The starting design was a 63-residue minibinder that laid two helices against a probable nicotinate-nucleotide adenylyltransferase. All structures and binding outcomes described here were computed, not measured.

Target: MNTGVSSREEGHTNPPVPPERARRRIGIMGGTFDPIHYGHLLAAEEAYSAFHLDEVIFVPTGLPPHKQADRVTSPEDRYAMTLLATLDNAHSRVSRLEIERRGSSHTVDTLREMRHWYPPDSVEFFFITGLDAVLEILSWKNPQEVSGLCHLVAVSRPGYNPKKMEDLPEAVRRAILPLEIPLLAISSTEIRQRVTQGRSIRYLVPTPVAQYIEKKGLYRGKP

Starting binder: MEEFEERDRELLEAAKNYEKMLELFLLAERNGSKDVEEYRRKYLEAKEEFLKRFKEFLDSPEE

The predicted pose of the binder on its target:
């Protein structure tokens, strides 16, 4: 009889442990980050906690898809600011994947490439974005493939209208993980406008980001 | 102009090295590497170097 009785040290039980090869749970926070701000950081941290992620990788976009590159702060500035914003958080990383990619960056391309960074079946991706962006997922490149490559963490304020998601195809809806957070009404557009106007951005972004913006003269308009 | 590019390049290189050392440390930690403390030391040194370069960047002459 190959029951466990004869093969056990009886009286010694191991505590429950995760499998040694448990899949790594990786958050992916995409964005232009022009600049990164506490709204982004809060959303990423809330997802990290709610879904027990091992890490969150921030992925600043490369060049915008259309010919508006002169309207977006350089990728290197956005990378530097994003890294400065996450210095105090050892479970956050910042990837240059999209910045170094030639051509337009689409979420499906980013997810495909990131899958190759890890052994097969070793990782579970949680793509962190706003509910409004998820509601437009059918306009993304290969949206069905995206929903098969990751969970879609849809961040919203408390009390969002769940009926908004009922119009999405079932395959997409199955990938969505709603996440209500104390959403901060902070936008990069408002921050850029404040800098143009000479208004303070203290407490909207981490101090090193504000210092970088000031030193580089970002967002001050045309001299 | 060349001096602004060199200042920015030095900061960017320190930033990239810091992120690389953080990645290696997290990987060593996940894999239970016997070298994890060496990777932790390298990551923390890279972080301090990046912060040093950032302070120098902030203190550099205005354009």
């Amino acid at each position: 009889m190959n029951t466990g009785v004869s093969s056990r040290e009886e009286g010694h039980t191991n505590p429950p442990v995760p499998p040694e090869r448990a899949r790594r749970r990786i958050g992916i926070m995409g964005g232009t980050f022009d600049p990164i701000h506490y709204g982004h950081l809060l959303a990423a941290e809330e997802a990290y906690s709610a879904f027990h992620l091992d890490e969150v990788i921030f992925v600043p976009t490369g060049l915008p898809p259309h010919k508006q590159a002169d309207r977006v702060t350089s990728p290197e500035d956005r990378y530097a600011m994003t890294l400065l914003a996450t210095l105090d958080n050892a479970h956050s990383r910042v990837s240059r994947l999209e910045i170094e990619r030639r051509g337009s960056s689409h979420t499906v391309d980013t997810l495909r490439e990131m899958r190759h960074w890890y052994p097969p079946d070793s990782v579970e991706f949680f793509f962190i974005t706003g509910l409004d962006a998820v509601l437009e997922i059918l306009s993304w490149k290969n949206p069905q493939e995206v929903s098969g490559l990751c969970h879609l963490v849809a961040v919203s304020r408390p009390g969002y209208n769940p009926k908004k998601m009922e119009d999405l195809p079932e395959a997409v809806r199955r990938a969505i993980l709603p996440l209500e957070i104390p959403l901060l009404a902070i936008s990069s557009t408002e921050i850029r406008q404040r800098v143009t106007q000479g208004r303070s951005i203290r407490y909207l972004v981490p101090t090193p980001v504000a210092q970088y913006i000031e030193k580089k003269g970002l967002y001050r308009g045309k001299p | 102009m060349e001096e602004f590019e060199e200042r920015d390049r030095e900061l960017l290189e320190a930033a990239k090295n810091y992120e690389k050392m953080l990645e290696l440390f997290l990987l060593a930690e996940r894999n239970g590497s016997k070298d994890v403390e060496e990777y932790r030391r390298k990551y923390l040194e890279a972080k301090e170097e990046f912060l040093k370069r950032f302070k120098e960047f902030l203190d550099s002459p205005e354009e």

The binder's first helix ran across the target from Lys216 past Tyr79 to Arg93 and Arg24. Its second helix set Phe50, Phe54, Phe57 and Leu58 along a surface stretching from target Leu83, Leu84 and Leu87 to Tyr212 and Lys215. Each variant was made from the template, the best design so far, and compared with it. Mutations always refer to the binder, and residues numbered above 63 always belong to the target.

## Phe54Leu/Pro61Tyr

Phe54 rested on target Leu84, Pro208 and Tyr212, while Pro61 only grazed Lys215. With Phe54Leu/Pro61Tyr, predicted binding suffered badly. No reliable pose emerged. Leucine may have underfilled the ring's space, although the change at Pro61 could also have been responsible.

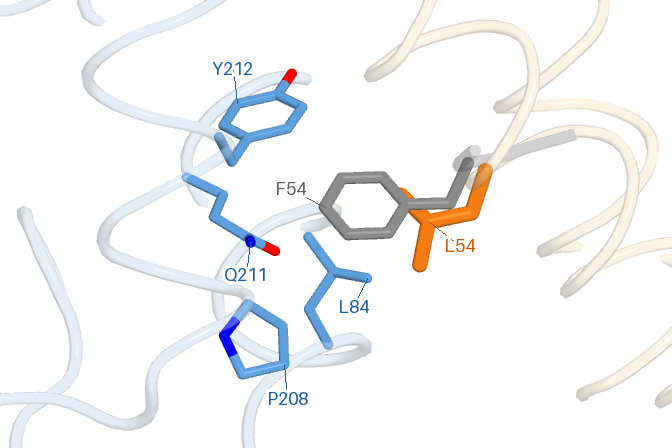
Phe54Leu near target Leu84, Pro208 and Tyr212, with the old side chain gray, the new one orange and target residues blue. In every panel, a dashed line is a polar contact in that particular model; the text goes by what most predictions agree on, which may be fewer bonds.

## Arg30Trp/Phe54Trp

Arg30 hydrogen-bonded to the backbone of target Ala22 and lay against the like-charged target Arg24; Phe54 sat on Leu84, Pro208 and Tyr212. When both became tryptophan, predicted affinity held, and the template stayed. Trp30 met target Pro18 and Arg24, and Trp54 added Gln211. Lost contacts from binder Lys47 and Leu58 may have offset these gains.

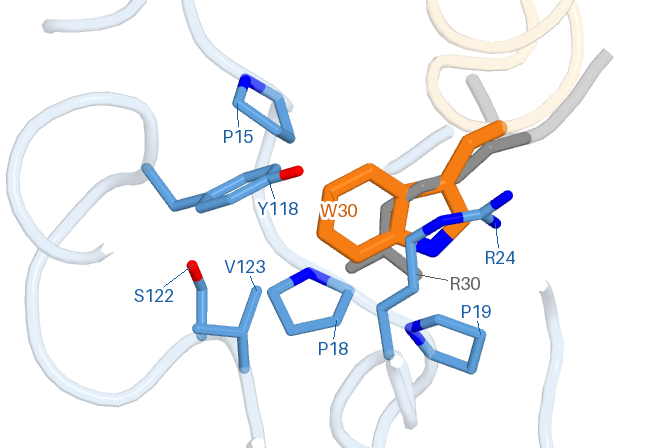
Arg30Trp near target Pro18 and Arg24.

## Tyr18Phe/Glu23Ala

Tyr18 lay on target Leu83 and Leu87, and Glu23 formed a salt bridge with Arg93. The Tyr18Phe/Glu23Ala variant was predicted to bind about as tightly as the template and was not kept. Phe18 retained both leucines and Ala23 still touched Arg93, suggesting that neither the hydroxyl nor the salt bridge was essential.

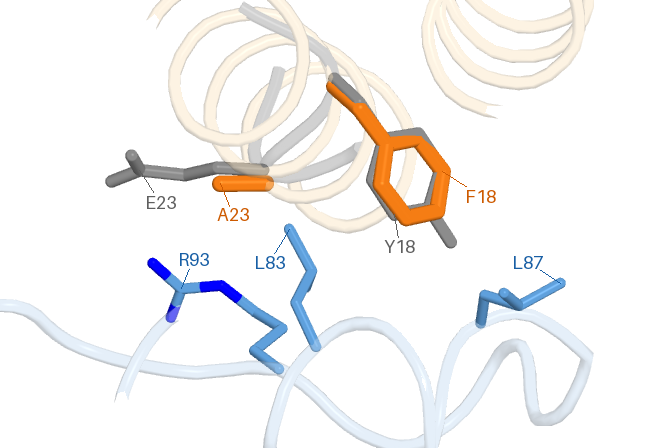
Tyr18Phe/Glu23Ala with target Leu83, Leu87 and Arg93.

## Leu12Ile/Phe57Lys

Leu12 touched target Glu76 and Tyr79, while Phe57 nestled against Tyr212, Lys215 and Lys216. For Leu12Ile/Phe57Lys, computed binding was far lower. The binder found no dependable placement. Trading a ring for a positive charge beside two lysines was a plausible cause, though isoleucine's branching may have contributed.

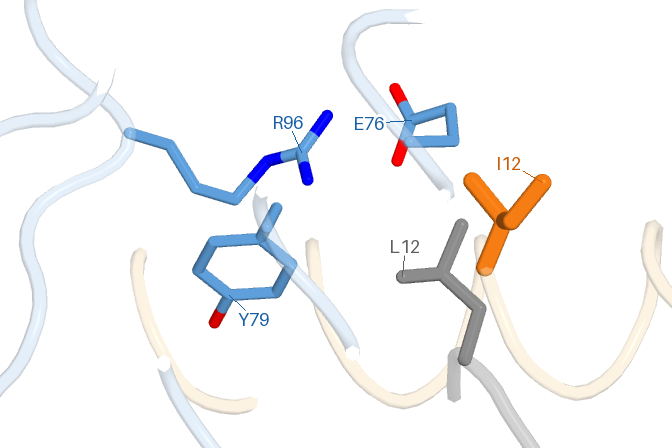
Leu12Ile near target Glu76, Tyr79 and Arg96.

## Phe57Trp/Leu58Asp

Beside Phe57 and its Tyr212 contact, Leu58 leaned on target Gln211 and Lys215. Modelled binding suffered severely with Phe57Trp/Leu58Asp. Trp57 kept the old partners, but Asp58 retained only a backbone hydrogen bond to Lys215, and binder Leu11 and Phe54 came away from Tyr212. Either change could have loosened this nonpolar cluster.

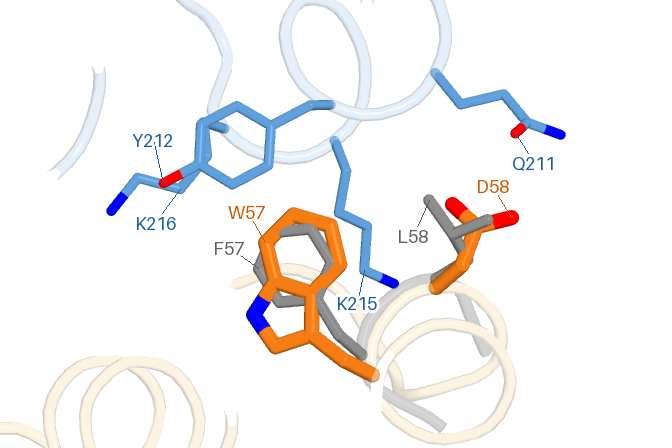
Phe57Trp/Leu58Asp with target Gln211, Tyr212, Lys215 and Lys216.

## Tyr18Asn/Phe57Tyr

Tyr18 covered target Leu83 and Leu87, and Phe57 spanned Tyr212, Lys215 and Lys216. With asparagine and tyrosine in their respective places, predicted affinity fell sharply. The pose shifted, Asn18 scarcely reached the leucines, and Tyr57 lost Lys216. A small amide was probably poor cover for leucines, but its effect was not isolated.

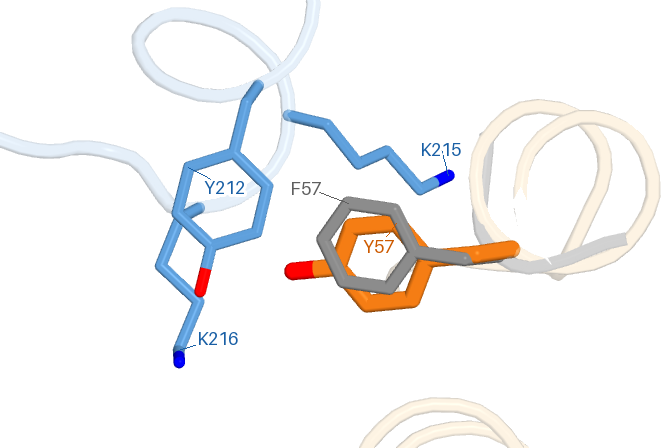
Phe57Tyr with target Tyr212, Lys215 and Lys216.

## Leu22His/Leu27Asp

Leu22 lay against target Arg93, whereas Leu27 had no lasting partner. The Leu22His/Leu27Asp variant was predicted to bind more tightly and became the template. His22 kept Arg93 and hydrogen-bonded to the backbone of Ala90, while Asp27 formed a salt bridge with target Arg24. Polar side chains appeared to suit this charged region, though the credit could not be divided.

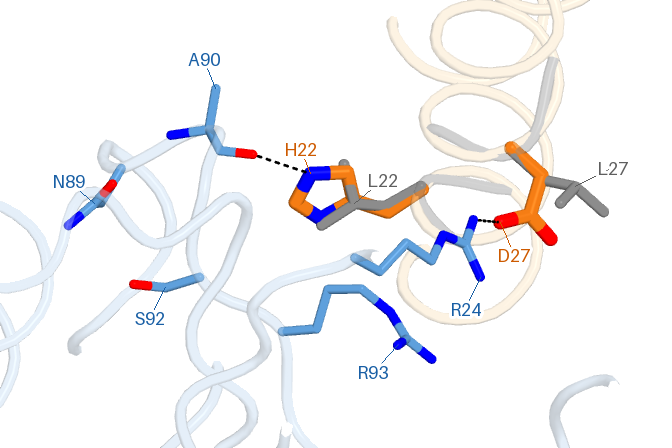
Leu22His/Leu27Asp with target Arg24, Ala90 and Arg93.

## His22Tyr/Tyr43Phe

His22 contacted target Ala90 and Arg93, and Tyr43 brushed Ala90. For His22Tyr/Tyr43Phe, predicted binding was lower. Tyr22 kept the hydrogen bond but no longer nestled against Ala90, and Phe43 made no stable contact. The salt bridges from binder Glu19 and Asp27 vanished, perhaps because the larger ring displaced the helix.

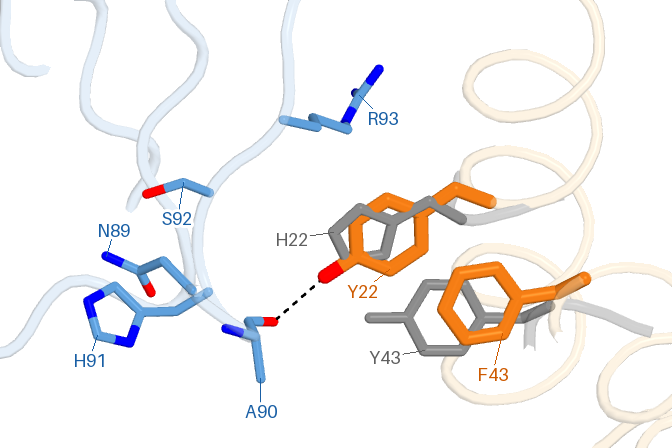
His22Tyr/Tyr43Phe near target Ala90 and Arg93.

## Asp8His/Arg30Trp

Asp8 formed a salt bridge with target Lys216. In this template, Arg30 touched target Arg24 and hydrogen-bonded through the backbone to the like-charged target Arg21. With Asp8His/Arg30Trp, modelled binding improved, and the variant became the template.

His8 hydrogen-bonded to Tyr212 and rested against it and Lys216. Trp30 spread over target Arg23, Arg24 and Asp54, while binder Ala15 and Glu19 gained hydrogen bonds to Tyr79. Removing a positive charge among arginines may have helped, but Trp30 had brought no net gain alongside Trp54, so its value might have depended on context.

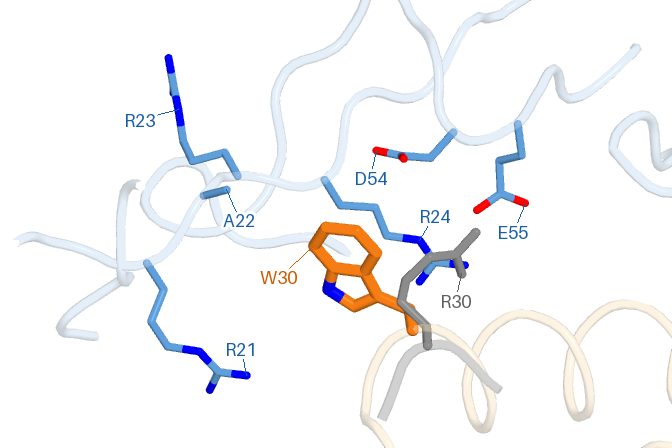
Arg30Trp with target Arg21, Arg23, Arg24 and Asp54.

## Ala15Lys/Leu58Ile

Ala15 sat against target Tyr79, and Leu58 against Gln211 and Lys215. When Ala15Lys/Leu58Ile was introduced, predicted affinity fell steeply. Lys15 gained a salt bridge with Glu76 and touched Ala80 and Leu83, and Ile58 kept the old partners, but binder His8 lost Tyr212. The long lysine may have wedged the helix away, although an effect of isoleucine could not be excluded.

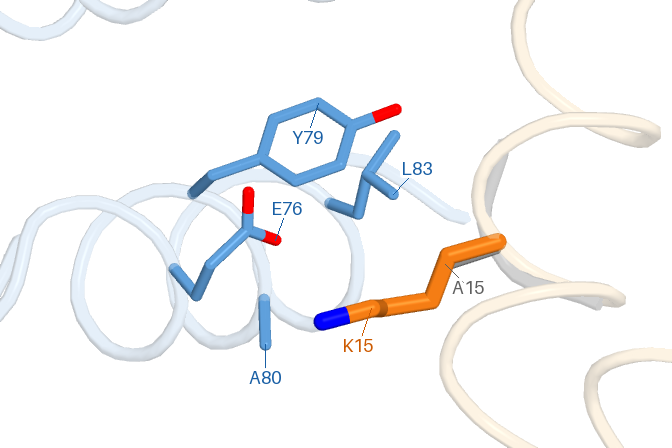
Ala15Lys with target Glu76, Tyr79, Ala80 and Leu83.

## Lys20Glu/Phe54Trp

Lys20 had no regular target partner, and Phe54 lay on Leu84, Pro208 and Tyr212. The Lys20Glu/Phe54Trp variant was expected to bind about as tightly as the template, which was retained. Glu20 stayed unengaged and Trp54 again reached Gln211. Binder Glu19 and Glu23 gained salt bridges to Arg93 as Glu19 left Tyr79, apparently an even trade.

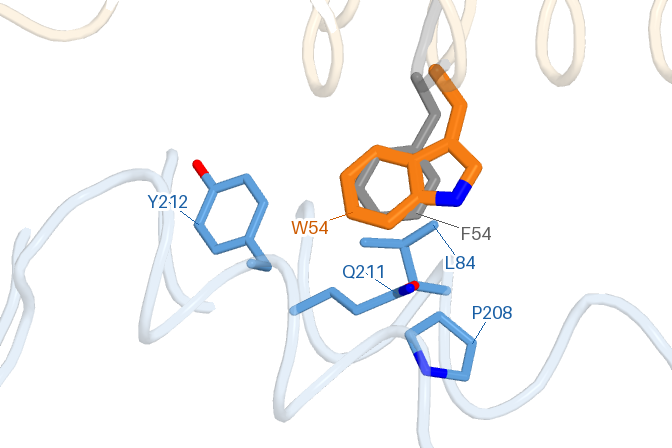
Phe54Trp with target Leu84, Pro208, Gln211 and Tyr212.

## Phe4Tyr/Glu62Asp

Phe4 rested on target Lys215, which Glu62 just skimmed. For Phe4Tyr/Glu62Asp, computed binding was steady, and the template stood. Tyr4 kept its contact and Asp62 formed a salt bridge with Lys215. An ion pair on a probably mobile tail seemed to be worth little.

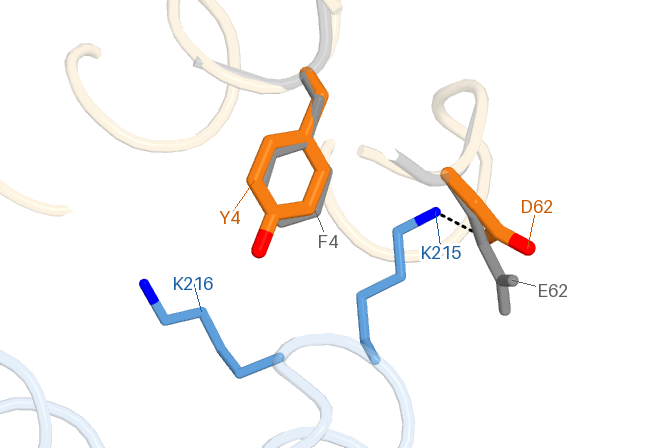
Phe4Tyr/Glu62Asp beside target Lys215 and Lys216.

## Glu19Thr/Phe54Trp

Glu19 hydrogen-bonded to target Tyr79 and the Arg96 backbone and touched Val94; Phe54 occupied its site by Pro208. Predicted binding was unaffected by Glu19Thr/Phe54Trp, and neither mutation was kept. Thr19 retained only the Tyr79 hydrogen bond. Trp54 once more added Gln211 while binder Leu58 lost its side-chain contact with Lys215, suggesting a recurring exchange.

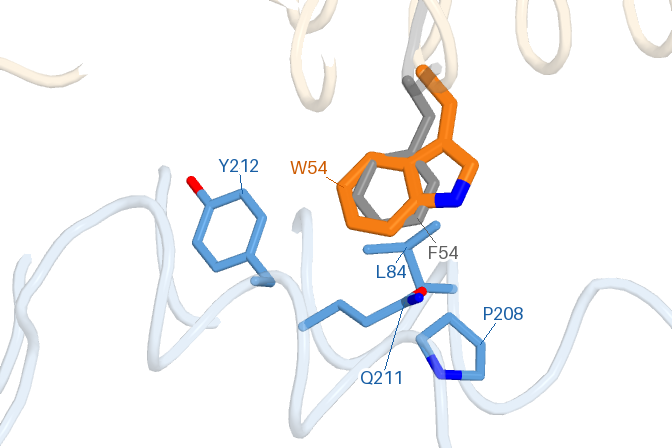
Phe54Trp among target Leu84, Pro208, Gln211 and Tyr212.

## Phe57His/Leu58Phe

Phe57 and Leu58 together covered target Gln211, Tyr212, Lys215 and Lys216. With Phe57His/Leu58Phe in the binder, modelled affinity fell heavily. His57 all but left the target, Phe58 took over the former partners of Phe57, and binder Ser60 lost its backbone hydrogen bond to Lys215. A ring supplied from the neighboring position was apparently no substitute for the original pair.

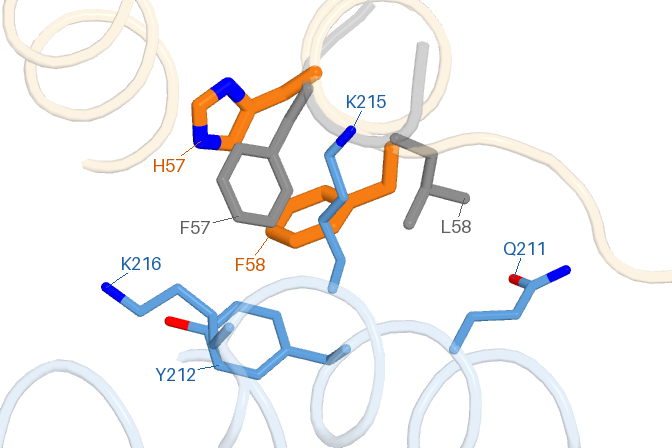
Phe57His/Leu58Phe with target Gln211, Tyr212, Lys215 and Lys216.

## Asp27Asn/Glu62Thr

Asp27 paired with target Arg24 but lay near the like-charged target Glu55; Glu62 hardly met Lys215. The Asp27Asn/Glu62Thr variant was predicted to bind about as tightly as the template and was set aside. Asn27 hydrogen-bonded to target Arg24, and Thr62 touched Lys215. The neutral amide may have given up attraction and repulsion in similar measure.

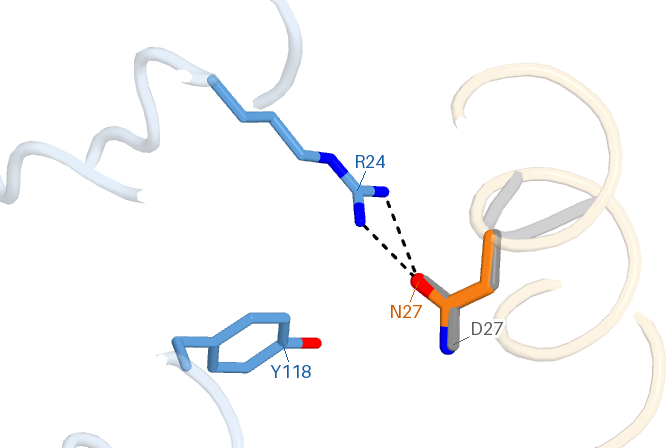
Asp27Asn near target Arg24 and Tyr118.

## His8Ala/His22Gln

His8 hydrogen-bonded to target Tyr212, and His22 to the Ala90 backbone. For His8Ala/His22Gln, predicted binding was steady, leaving the template in place. Ala8 only brushed Lys216, while Gln22 stayed on Arg93 and hydrogen-bonded to the Ser92 backbone. Neither histidine seemed indispensable, and glutamine could apparently serve in a similar role.

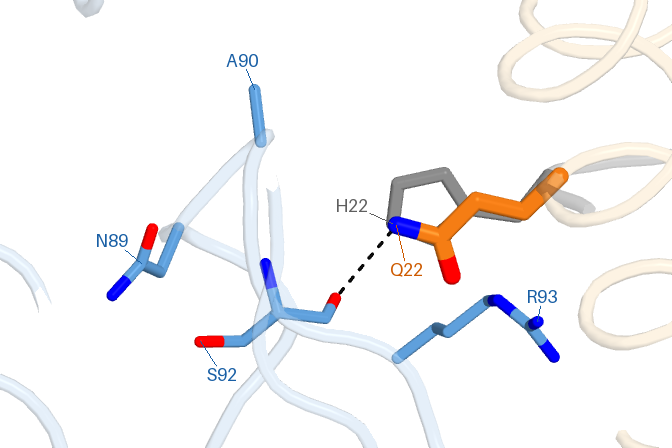
His22Gln with target Ala90, Ser92 and Arg93.

## Phe50Glu/Glu62Asn

Phe50 covered target Leu83, Leu84 and Leu87, and Glu62 lay at the fringe of Lys215. With Phe50Glu/Glu62Asn, computed binding suffered greatly. The pose shifted, and Glu50 kept only Leu87, although Asn62 engaged Lys215. Since position 62 had tolerated other changes, placing a carboxylate against leucines was the likelier cause.

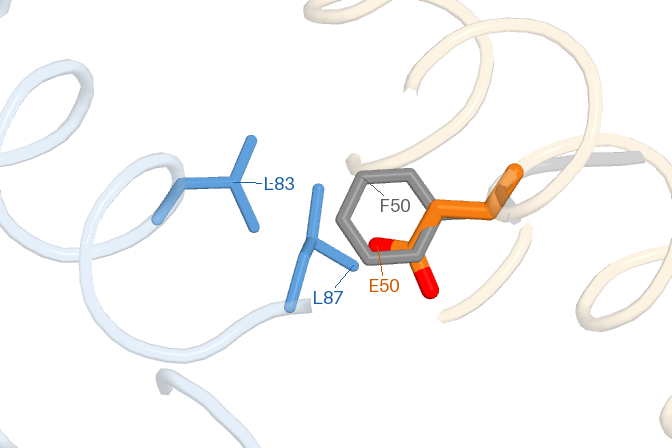
Phe50Glu near target Leu83 and Leu87, with the old binder laid onto the new pose.

## What the target favored

The best design carried Asp8His/Leu22His/Leu27Asp/Arg30Trp. It was predicted to bind more tightly than the starting design, through a confidently modelled interface.

Final binder: MEEFEERHRELLEAAKNYEKMHELFLDAEWNGSKDVEEYRRKYLEAKEEFLKRFKEFLDSPEE

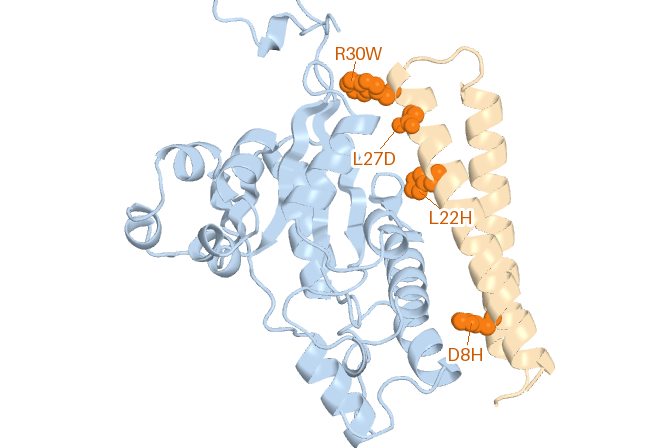
The final complex, with the target pale blue, the binder pale orange and side chains that differ from the start as orange spheres.

The predictions favored a nonpolar core on the binder: Phe50 and a ring at position 18 over the target's leucines, phenylalanine or tryptophan at 54, and Phe57 with Leu58 by Tyr212 and Lys215. Every variant that altered 57 or 58 fared far worse, though each carried two mutations.

Along the binder's first helix, they favored keeping the small Ala15 against Tyr79, histidine or glutamine at 22 to reach the target backbone, and aspartate or asparagine at 27 facing target Arg24. Trp30 suited the final setting, with histidine or alanine at 8. Binder positions 4, 20, 23 and 62 appeared permissive. The changes to avoid were charged or small polar side chains in the core, a smaller side chain at 54, and probably added bulk at 15 or 22. New salt bridges did not by themselves ensure tighter predicted binding.